# Substitutions in an antibody against a response regulator receiver domain

The target was a response regulator receiver domain-containing protein from Alphaproteobacteria: MASDQKGDGALAKRVLLIEDEPNIIEALSFILSRAGYTVHTHEDGTTAMDKIRNQRPDMILLDVMLPGRSGFDILRDLRADPGTSDLPVMMLTARGQAKDRALAEALGADQFMTKPFANDEVCAQVRAMIGA

The starting antibody Fv was: VH: QVQLVQSGAEVKKPGASVKVSCKASGYTINNHRINWMRQAPGQGLEWMGWIKTFGGKTTYADKFQGRVTFTLDTSISTAYMELSRLRSDDTAVYYCARGMRLDDEENYEKWGQGTLVTVSS VL: DVVMTQSPLSLPVTLGQPASISCRSSQSLVISEDTTSLHWYLQKPGQSPQLLIYLVSNRAWGVPDRFSGSGSGTDFTLKISRVEAEDVGVYYCMQNINMIMTFGQGTKLEIK

Predicted complex (target, then binder):
Amino acid sequence: MASDQKGDGALAKRVLLIEDEPNIIEALSFILSRAGYTVHTHEDGTTAMDKIRNQRPDMILLDVMLPGRSGFDILRDLRADPGTSDLPVMMLTARGQAKDRALAEALGADQFMTKPFANDEVCAQVRAMIGA
Amino acid sequence: QVQLVQSGAEVKKPGASVKVSCKASGYTINNHRINWMRQAPGQGLEWMGWIKTFGGKTTYADKFQGRVTFTLDTSISTAYMELSRLRSDDTAVYYCARGMRLDDEENYEKWGQGTLVTVSS
Amino acid sequence: DVVMTQSPLSLPVTLGQPASISCRSSQSLVISEDTTSLHWYLQKPGQSPQLLIYLVSNRAWGVPDRFSGSGSGTDFTLKISRVEAEDVGVYYCMQNINMIMTFGQGTKLEIK
Repeated sequence: MASDQKGDGALAKRVLLIEDEPNIIEALSFILSRAGYTVHTHEDGTTAMDKIRNQRPDMILLDVMLPGRSGFDILRDLRADPGTSDLPVMMLTARGQAKDRALAEALGADQFMTKPFANDEVCAQVRAMIGA
Repeated sequence: QVQLVQSGAEVKKPGASVKVSCKASGYTINNHRINWMRQAPGQGLEWMGWIKTFGGKTTYADKFQGRVTFTLDTSISTAYMELSRLRSDDTAVYYCARGMRLDDEENYEKWGQGTLVTVSS
Repeated sequence: DVVMTQSPLSLPVTLGQPASISCRSSQSLVISEDTTSLHWYLQKPGQSPQLLIYLVSNRAWGVPDRFSGSGSGTDFTLKISRVEAEDVGVYYCMQNINMIMTFGQGTKLEIK
């Protein structure tokens, strides 16, 4: 029996975390790395699209509130670019109101998660979106 | 390498339904949206909507809302488009298409070969 | 909804000469300072459409540099500096703001 389902010899899935809060960056990088993902981080919303195109992640965790540029604006950009338009995106926010979820969905987000979040919840959602 | 292969041509009567399949190979369908378009003979392209591979969420163009349904069978990497209550002006070539993945080194977008659906009395 | 209007709808061109196709949108396609959601497709005779130009001016992989795109806001242009026989087909502009796709009517390019 081959255990191909766990990724023996397979490349780890790449997660790009676009977030400017150091404690959140450290926490998410730790829990997702321990779950077997390769985690890259980026804090500057104005250069996020360049990072996305160069790093070529399997998914993005995108904070809504970034200095200078909204995560919603970045989502619009990446959905307009054919090279990133299908990229899985989970939005992160301190606000969990239904209108924020509806806006995220209308702009093309695949998942929406409210801060604070449980480690198991984050890992479960990432696994559901891109697998292990 | 990446291919979208659609089901064969169909001839239908007004009032019937048609279901067109779009089978993906050369990639895992779980990271893409599948768009559906159609093109009536001698006419331009018309977007019908899309389905997300994660979660199965759909968006339908207003013109087709209530008559079209998109579905997925991820176990066989196949997307489906079903159009009901067919009319003669539904005669068209129907296309599925997917966008580029960031880890794909080939062409930017892939379109299926098209499926001619003819609706006639 | 966004309406895309192309002109001309029929474009006979002498081989080796330049060609120009206009596309106008009913509303601005600007998403951000660096992103305008306007793309061009070519459908060659008997084939499925293929992406030609994305985000106004970027050539898709494998597209010859005789193709160029320009424009801003609501007015866009596709240019072919020297038309070749393989360029025959129908050209479409397309916008996808909020992941809703709208195509222009198409411009049929023919060698006269």

The site centred on target residues Arg76 to Pro88, a helix end and loop carrying the acidic Asp77, Asp81 and Asp86. The light chain covered the helix and Pro82, while the heavy chain followed the loop and reached Arg56, Asp110 and Met129. Numbering is sequential along each chain.

All structures and outcomes here were computed, not measured. Each mutant was made from, and compared with, the best design so far, called the parent.

## Mutant 1

Heavy-chain Asn30Pro/Arg33Ile with light-chain Asn96Ile was predicted to be tolerated, and the parent was kept. Heavy-chain Arg33 had formed a salt bridge with target Asp110 and hydrogen bonds to the backbone of Ser85 and Gly108, but sat near the like-charged Arg79. Isoleucine shed all of these, and its backbone bonded to target Asp86. The new proline rested against target Ile130 and light-chain Ile96 against Ala80, so gains and losses may have cancelled.

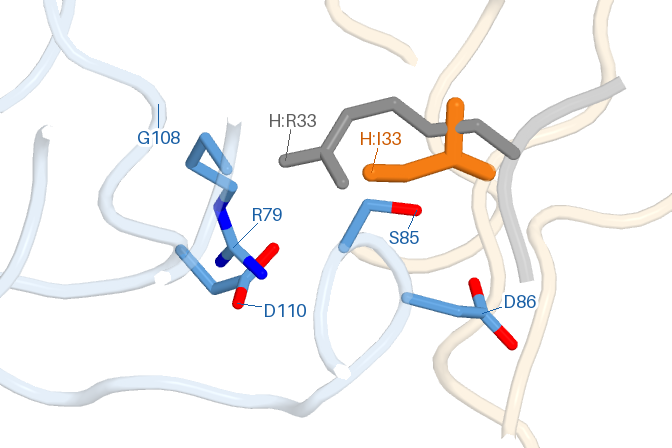
Heavy-chain Arg33Ile, with the old side chain gray, the new one orange, and target Arg79, Ser85, Asp86, Gly108 and Asp110 blue. In every panel, a dashed line is a polar contact in that particular model; only those that persist from model to model count as bonds in the text.

## Mutant 2

Heavy-chain Asp103Glu with light-chain Ile31Trp/Ser37Val came out far behind in the prediction. Light-chain Ile31 had lain against target Arg76, and Ser37 had grazed Ala80. Larger side chains might have crowded that helix, but the mutant gave no reliable model in which to check.

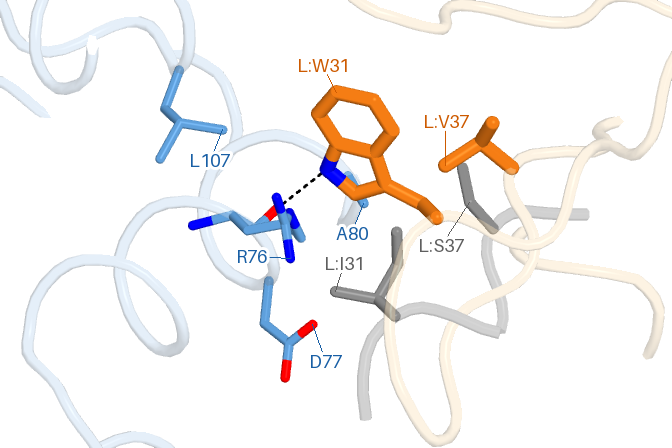
Light-chain Ile31Trp/Ser37Val beside target Arg76, Asp77 and Ala80.

## Mutant 3

Heavy-chain Leu102Gly was expected to hurt. Leucine had packed against target Arg56, Thr84 and Leu87, whereas glycine only brushed Arg56 and Gly83. Heavy-chain Asp104 gained a salt bridge to target Arg56, but heavy-chain Lys57 lost its own to Glu105. Lost packing and a more flexible CDR-H3 probably contributed.

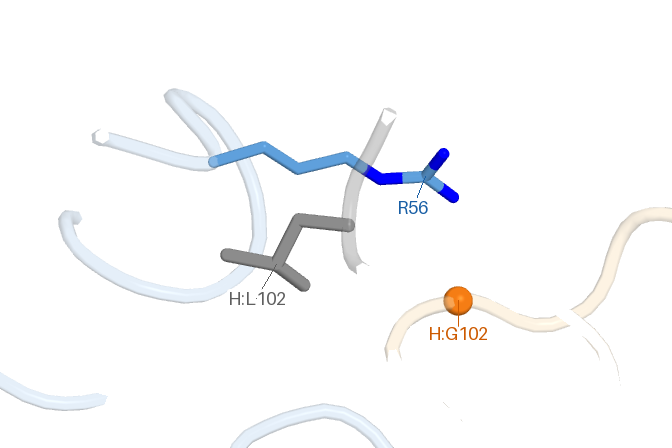
Heavy-chain Leu102Gly near target Arg56, with the parent laid onto the new pose.

## Mutant 4

Heavy-chain Phe54Tyr with light-chain Thr35His/His39Tyr was predicted to be severely damaging. The antibody could no longer be placed with confidence. In the parent, heavy-chain Phe54 lay on target Asp110, Ala128 and Met129, while light-chain Thr35 and His39 hydrogen-bonded to target Asp77 and the Ala80 backbone, respectively. Any of the bulkier replacements could have spoiled the fit.

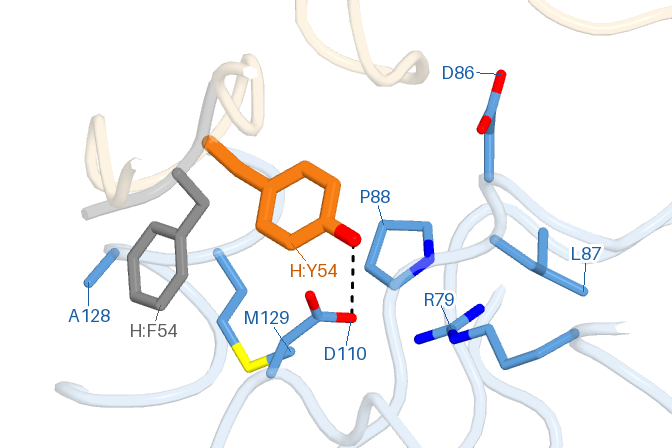
Heavy-chain Phe54Tyr among target Pro88, Asp110, Ala128 and Met129.

## Mutant 5

With heavy-chain Asn31Lys/Phe54Met and light-chain Ser37Trp, the antibody was expected to be a much weaker binder. No dependable complex emerged. Heavy-chain Asn31 had rested on target Pro88, methionine removed the aromatic ring beside target Met129, and tryptophan may have been too large for the space near target Ala80.

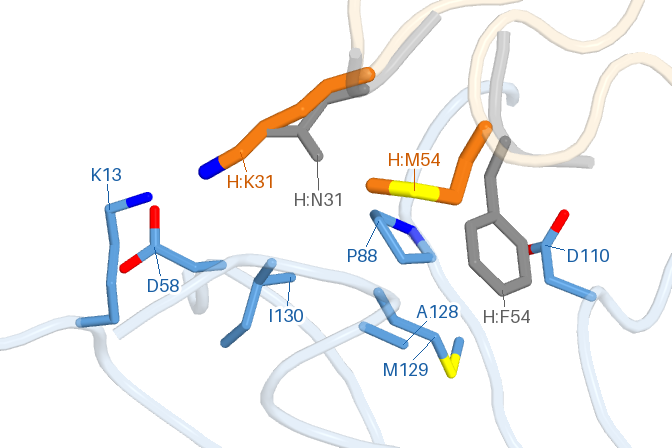
Heavy-chain Asn31Lys/Phe54Met laid onto the parent's pose, near target Pro88, Asp110 and Met129.

## Mutant 6

Heavy-chain Arg101Lys/Leu102Asn with light-chain Ile31Asn came out ahead in the prediction and became the parent. The contacts explained little. Heavy-chain position 101 had no steady partner before or after, Asn102 gave up the leucine's packing and only skimmed target Arg56, and light-chain Asn31 met target Arg76 as isoleucine had. Heavy-chain Asp103 no longer sat close to target Asp58, possibly easing repulsion, but no single substitution could be credited.

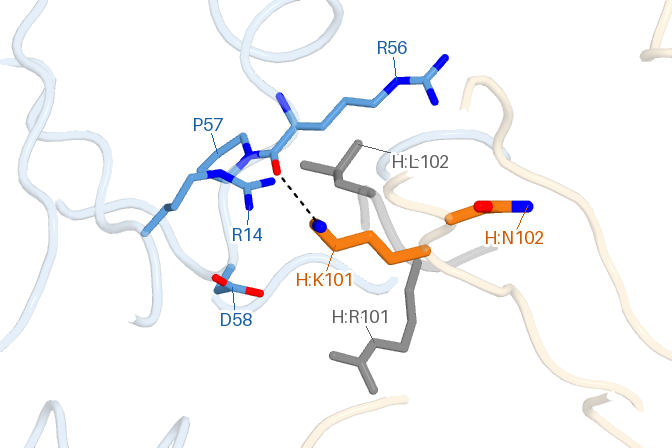
Heavy-chain Arg101Lys/Leu102Asn near target Arg56, Pro57 and Asp58, with the earlier antibody laid onto the new pose.

## Mutant 7

Heavy-chain Asn30Met was predicted to be neutral and was not carried forward. Asparagine had grazed target Met129 and Ile130, and methionine touched Ala128 and Met129 just as lightly, consistent with a position on the rim.

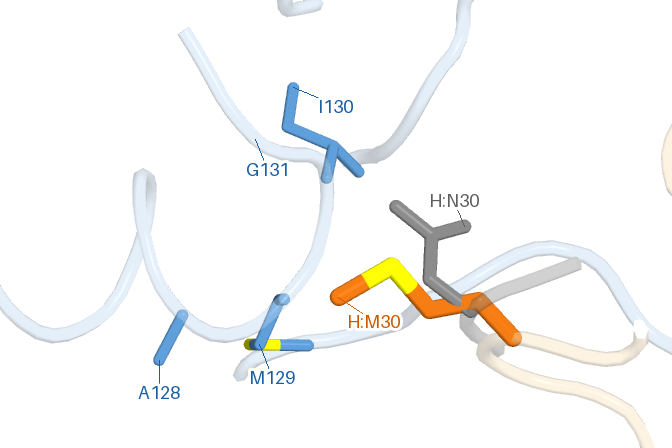
Heavy-chain Asn30Met beside target Ala128, Met129 and Ile130.

## Mutant 8

The prediction put heavy-chain Arg98Tyr with light-chain Thr35Arg/Met99Leu far behind the parent. Light-chain Thr35 had hydrogen-bonded to target Asp77, and Met99 had packed against target Arg79 and Gly108, while heavy-chain Arg98 scarcely reached Asp86. Arginine might seem a good partner for Asp77, yet its length may not have suited a place filled by threonine. The mutant's placement was too uncertain to tell.

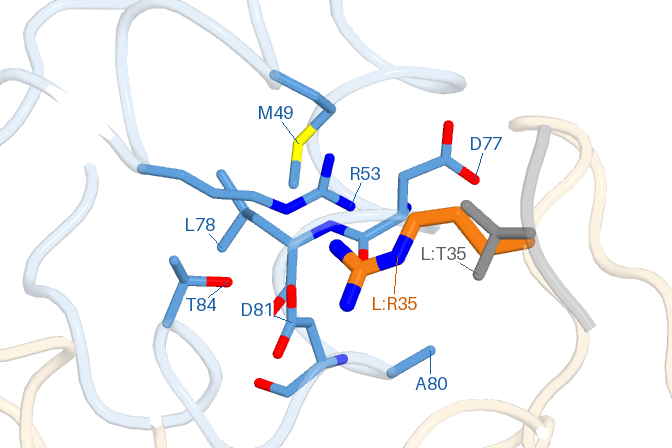
Light-chain Thr35Arg laid onto the parent's pose, near target Arg53, Asp77 and Asp81.

## Mutant 9

Heavy-chain Arg33Ile/Asp104Thr with light-chain Ser32Arg was expected to hurt badly. It gave no trustworthy pose. Arg33Ile had been tolerated in mutant 1, albeit in different company, so suspicion fell more on the other changes. Light-chain Ser32 had hydrogen-bonded to target Asp77, and heavy-chain Asp104 had offered a complementary charge at the edge of target Arg56.

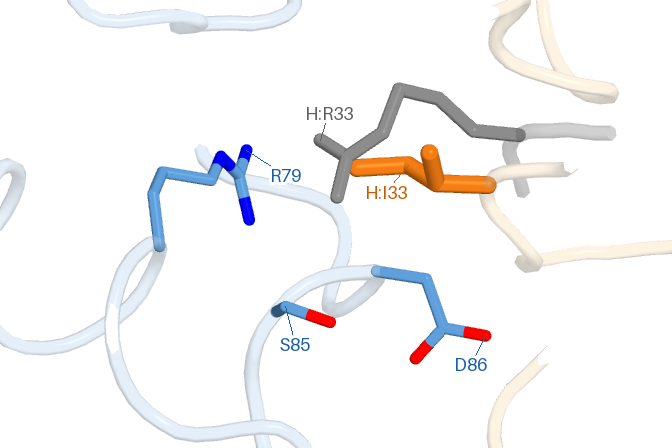
Heavy-chain Arg33Ile with target Arg79, Ser85 and Asp86.

## Mutant 10

Heavy-chain Lys52Phe/Phe54Tyr/Asp103Ser was predicted to be highly damaging. Heavy-chain Lys52 had made a salt bridge to target Asp110 and a hydrogen bond to the Ala109 backbone, neither of which a phenyl ring can supply. That was a plausible cause, although the complex was poorly defined and Phe54Tyr had also featured in mutant 4.

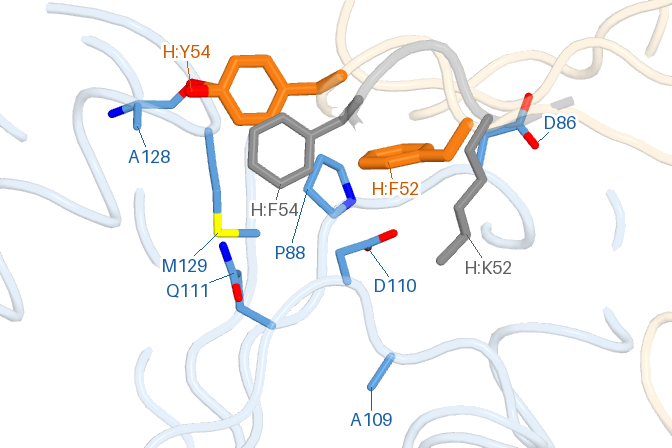
Heavy-chain Lys52Phe/Phe54Tyr facing target Ala109, Asp110, Ala128 and Met129.

## Mutant 11

Heavy-chain Asn30Gly came out level in the prediction, leaving the parent unchanged. Faint contacts with target Met129 and Ile130 disappeared, suggesting that this side chain contributed little.

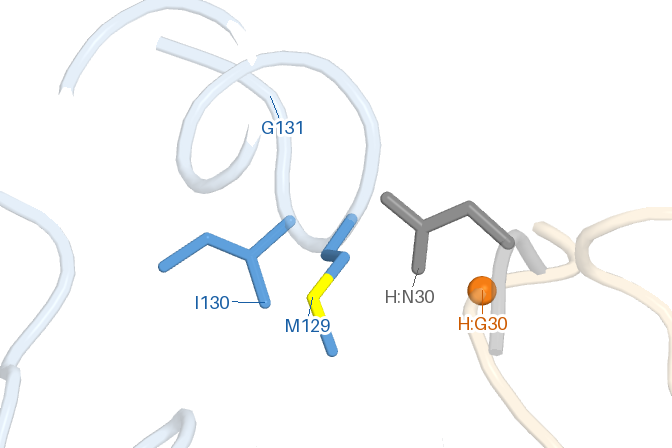
Heavy-chain Asn30Gly near target Met129, Ile130 and Gly131.

## Mutant 12

Light-chain Tyr54Arg was predicted to be strongly advantageous and gave the new parent. The framework tyrosine had packed against target Pro82. Arginine kept that packing and added a salt bridge to target Asp81, apparently outweighing the nearby positive charge of target Arg53. Elsewhere, heavy-chain Asp104 gained a salt bridge to target Arg56, while light-chain Leu55 lost its packing against Ala80.

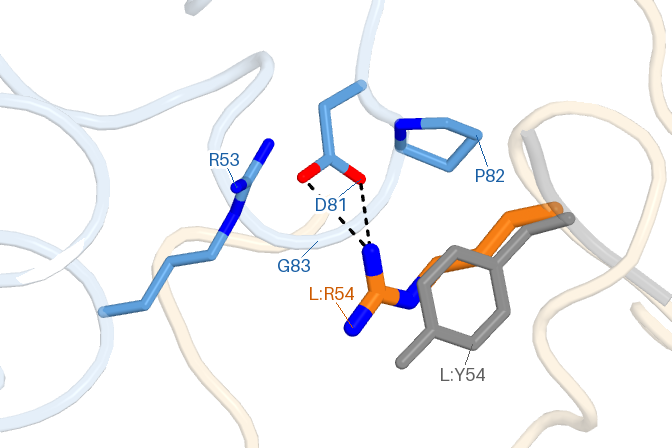
Light-chain Tyr54Arg with target Arg53, Asp81, Pro82 and Gly83.

## Mutant 13

Heavy-chain Gly99Asp with light-chain Asn31Ile/Thr35Asp was expected to be a far weaker binder. The heavy-chain Gly99 backbone had bonded to target Asp86, and light-chain Asn31 and Thr35 to target Asp77. The substitutions put acids opposite both aspartates and removed a hydrogen-bonding amide. Repulsion seemed likely, though there was no convincing pose to confirm it.

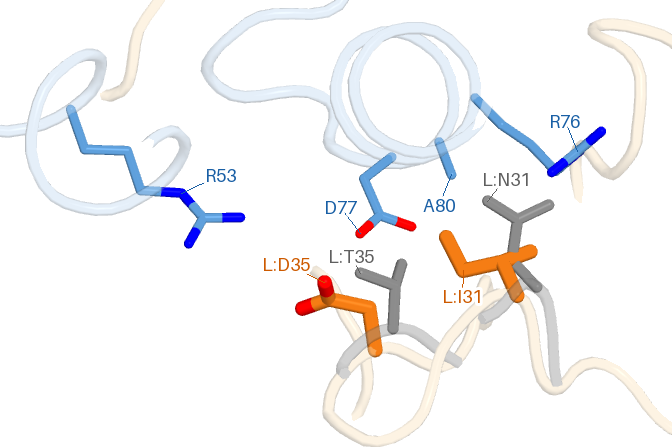
Light-chain Asn31Ile/Thr35Asp laid onto the parent's pose, near target Arg76, Asp77 and Ala80.

## Mutant 14

Heavy-chain Arg98Ala with light-chain Asn31Thr/Thr35Arg fell far behind in the prediction. Light-chain Thr31 still hydrogen-bonded to target Asp77, but lost asparagine's bond to the Arg76 backbone and its packing against Arg76 and Ala80. Light-chain Arg35 touched Asp77 without threonine's hydrogen bond or a new salt bridge. Heavy-chain position 98 stayed marginal, while heavy-chain Lys101 gained a salt bridge to target Asp58 and Asp104 lost its own to Arg56. The thinner network on the helix was the likeliest explanation.

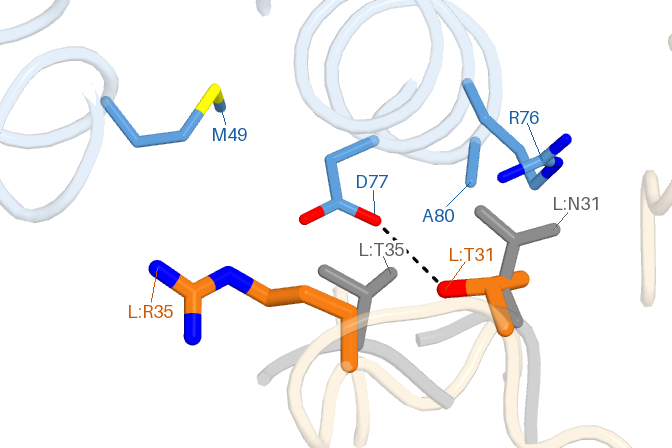
Light-chain Asn31Thr/Thr35Arg against target Arg76, Asp77 and Ala80.

## The final design and the target's preferences

Mutant 12 was the best overall, far ahead of the start in the prediction. It carried heavy-chain Arg101Lys/Leu102Asn and light-chain Ile31Asn/Tyr54Arg: VH: QVQLVQSGAEVKKPGASVKVSCKASGYTINNHRINWMRQAPGQGLEWMGWIKTFGGKTTYADKFQGRVTFTLDTSISTAYMELSRLRSDDTAVYYCARGMKNDDEENYEKWGQGTLVTVSS VL: DVVMTQSPLSLPVTLGQPASISCRSSQSLVNSEDTTSLHWYLQKPGQSPQLLIRLVSNRAWGVPDRFSGSGSGTDFTLKISRVEAEDVGVYYCMQNINMIMTFGQGTKLEIK

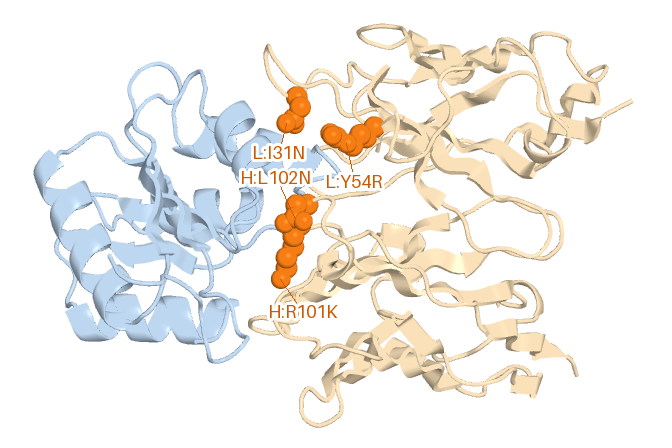
The final complex, with the target pale blue, the antibody pale orange and the substituted side chains as orange spheres.

The predictions favored meeting the target's aspartates with partners of suitable reach. The clearest case was light-chain Arg54, which paired with target Asp81 while covering Pro82. Target Asp77 was best served by short, neutral hydrogen-bonding residues: light-chain Asn31, Ser32 and Thr35. In the final model, heavy-chain Lys52 paired with target Asp110, Phe54 lay on target Ala128 and Met129, and Asp103 and Asp104 engaged target Arg56. The backbone of heavy-chain Gly99, Met100 and Asn102 bonded along the target loop from Gly83 to Asp86.

Heavy-chain position 30 was permissive, whereas glycine at heavy-chain 102 was disfavored. The predictions also argued against replacing light-chain Thr35 or heavy-chain Lys52 and Phe54, enlarging light-chain Ser37, or placing acids opposite target Asp77 and Asp86, although these changes were only ever tested in combinations.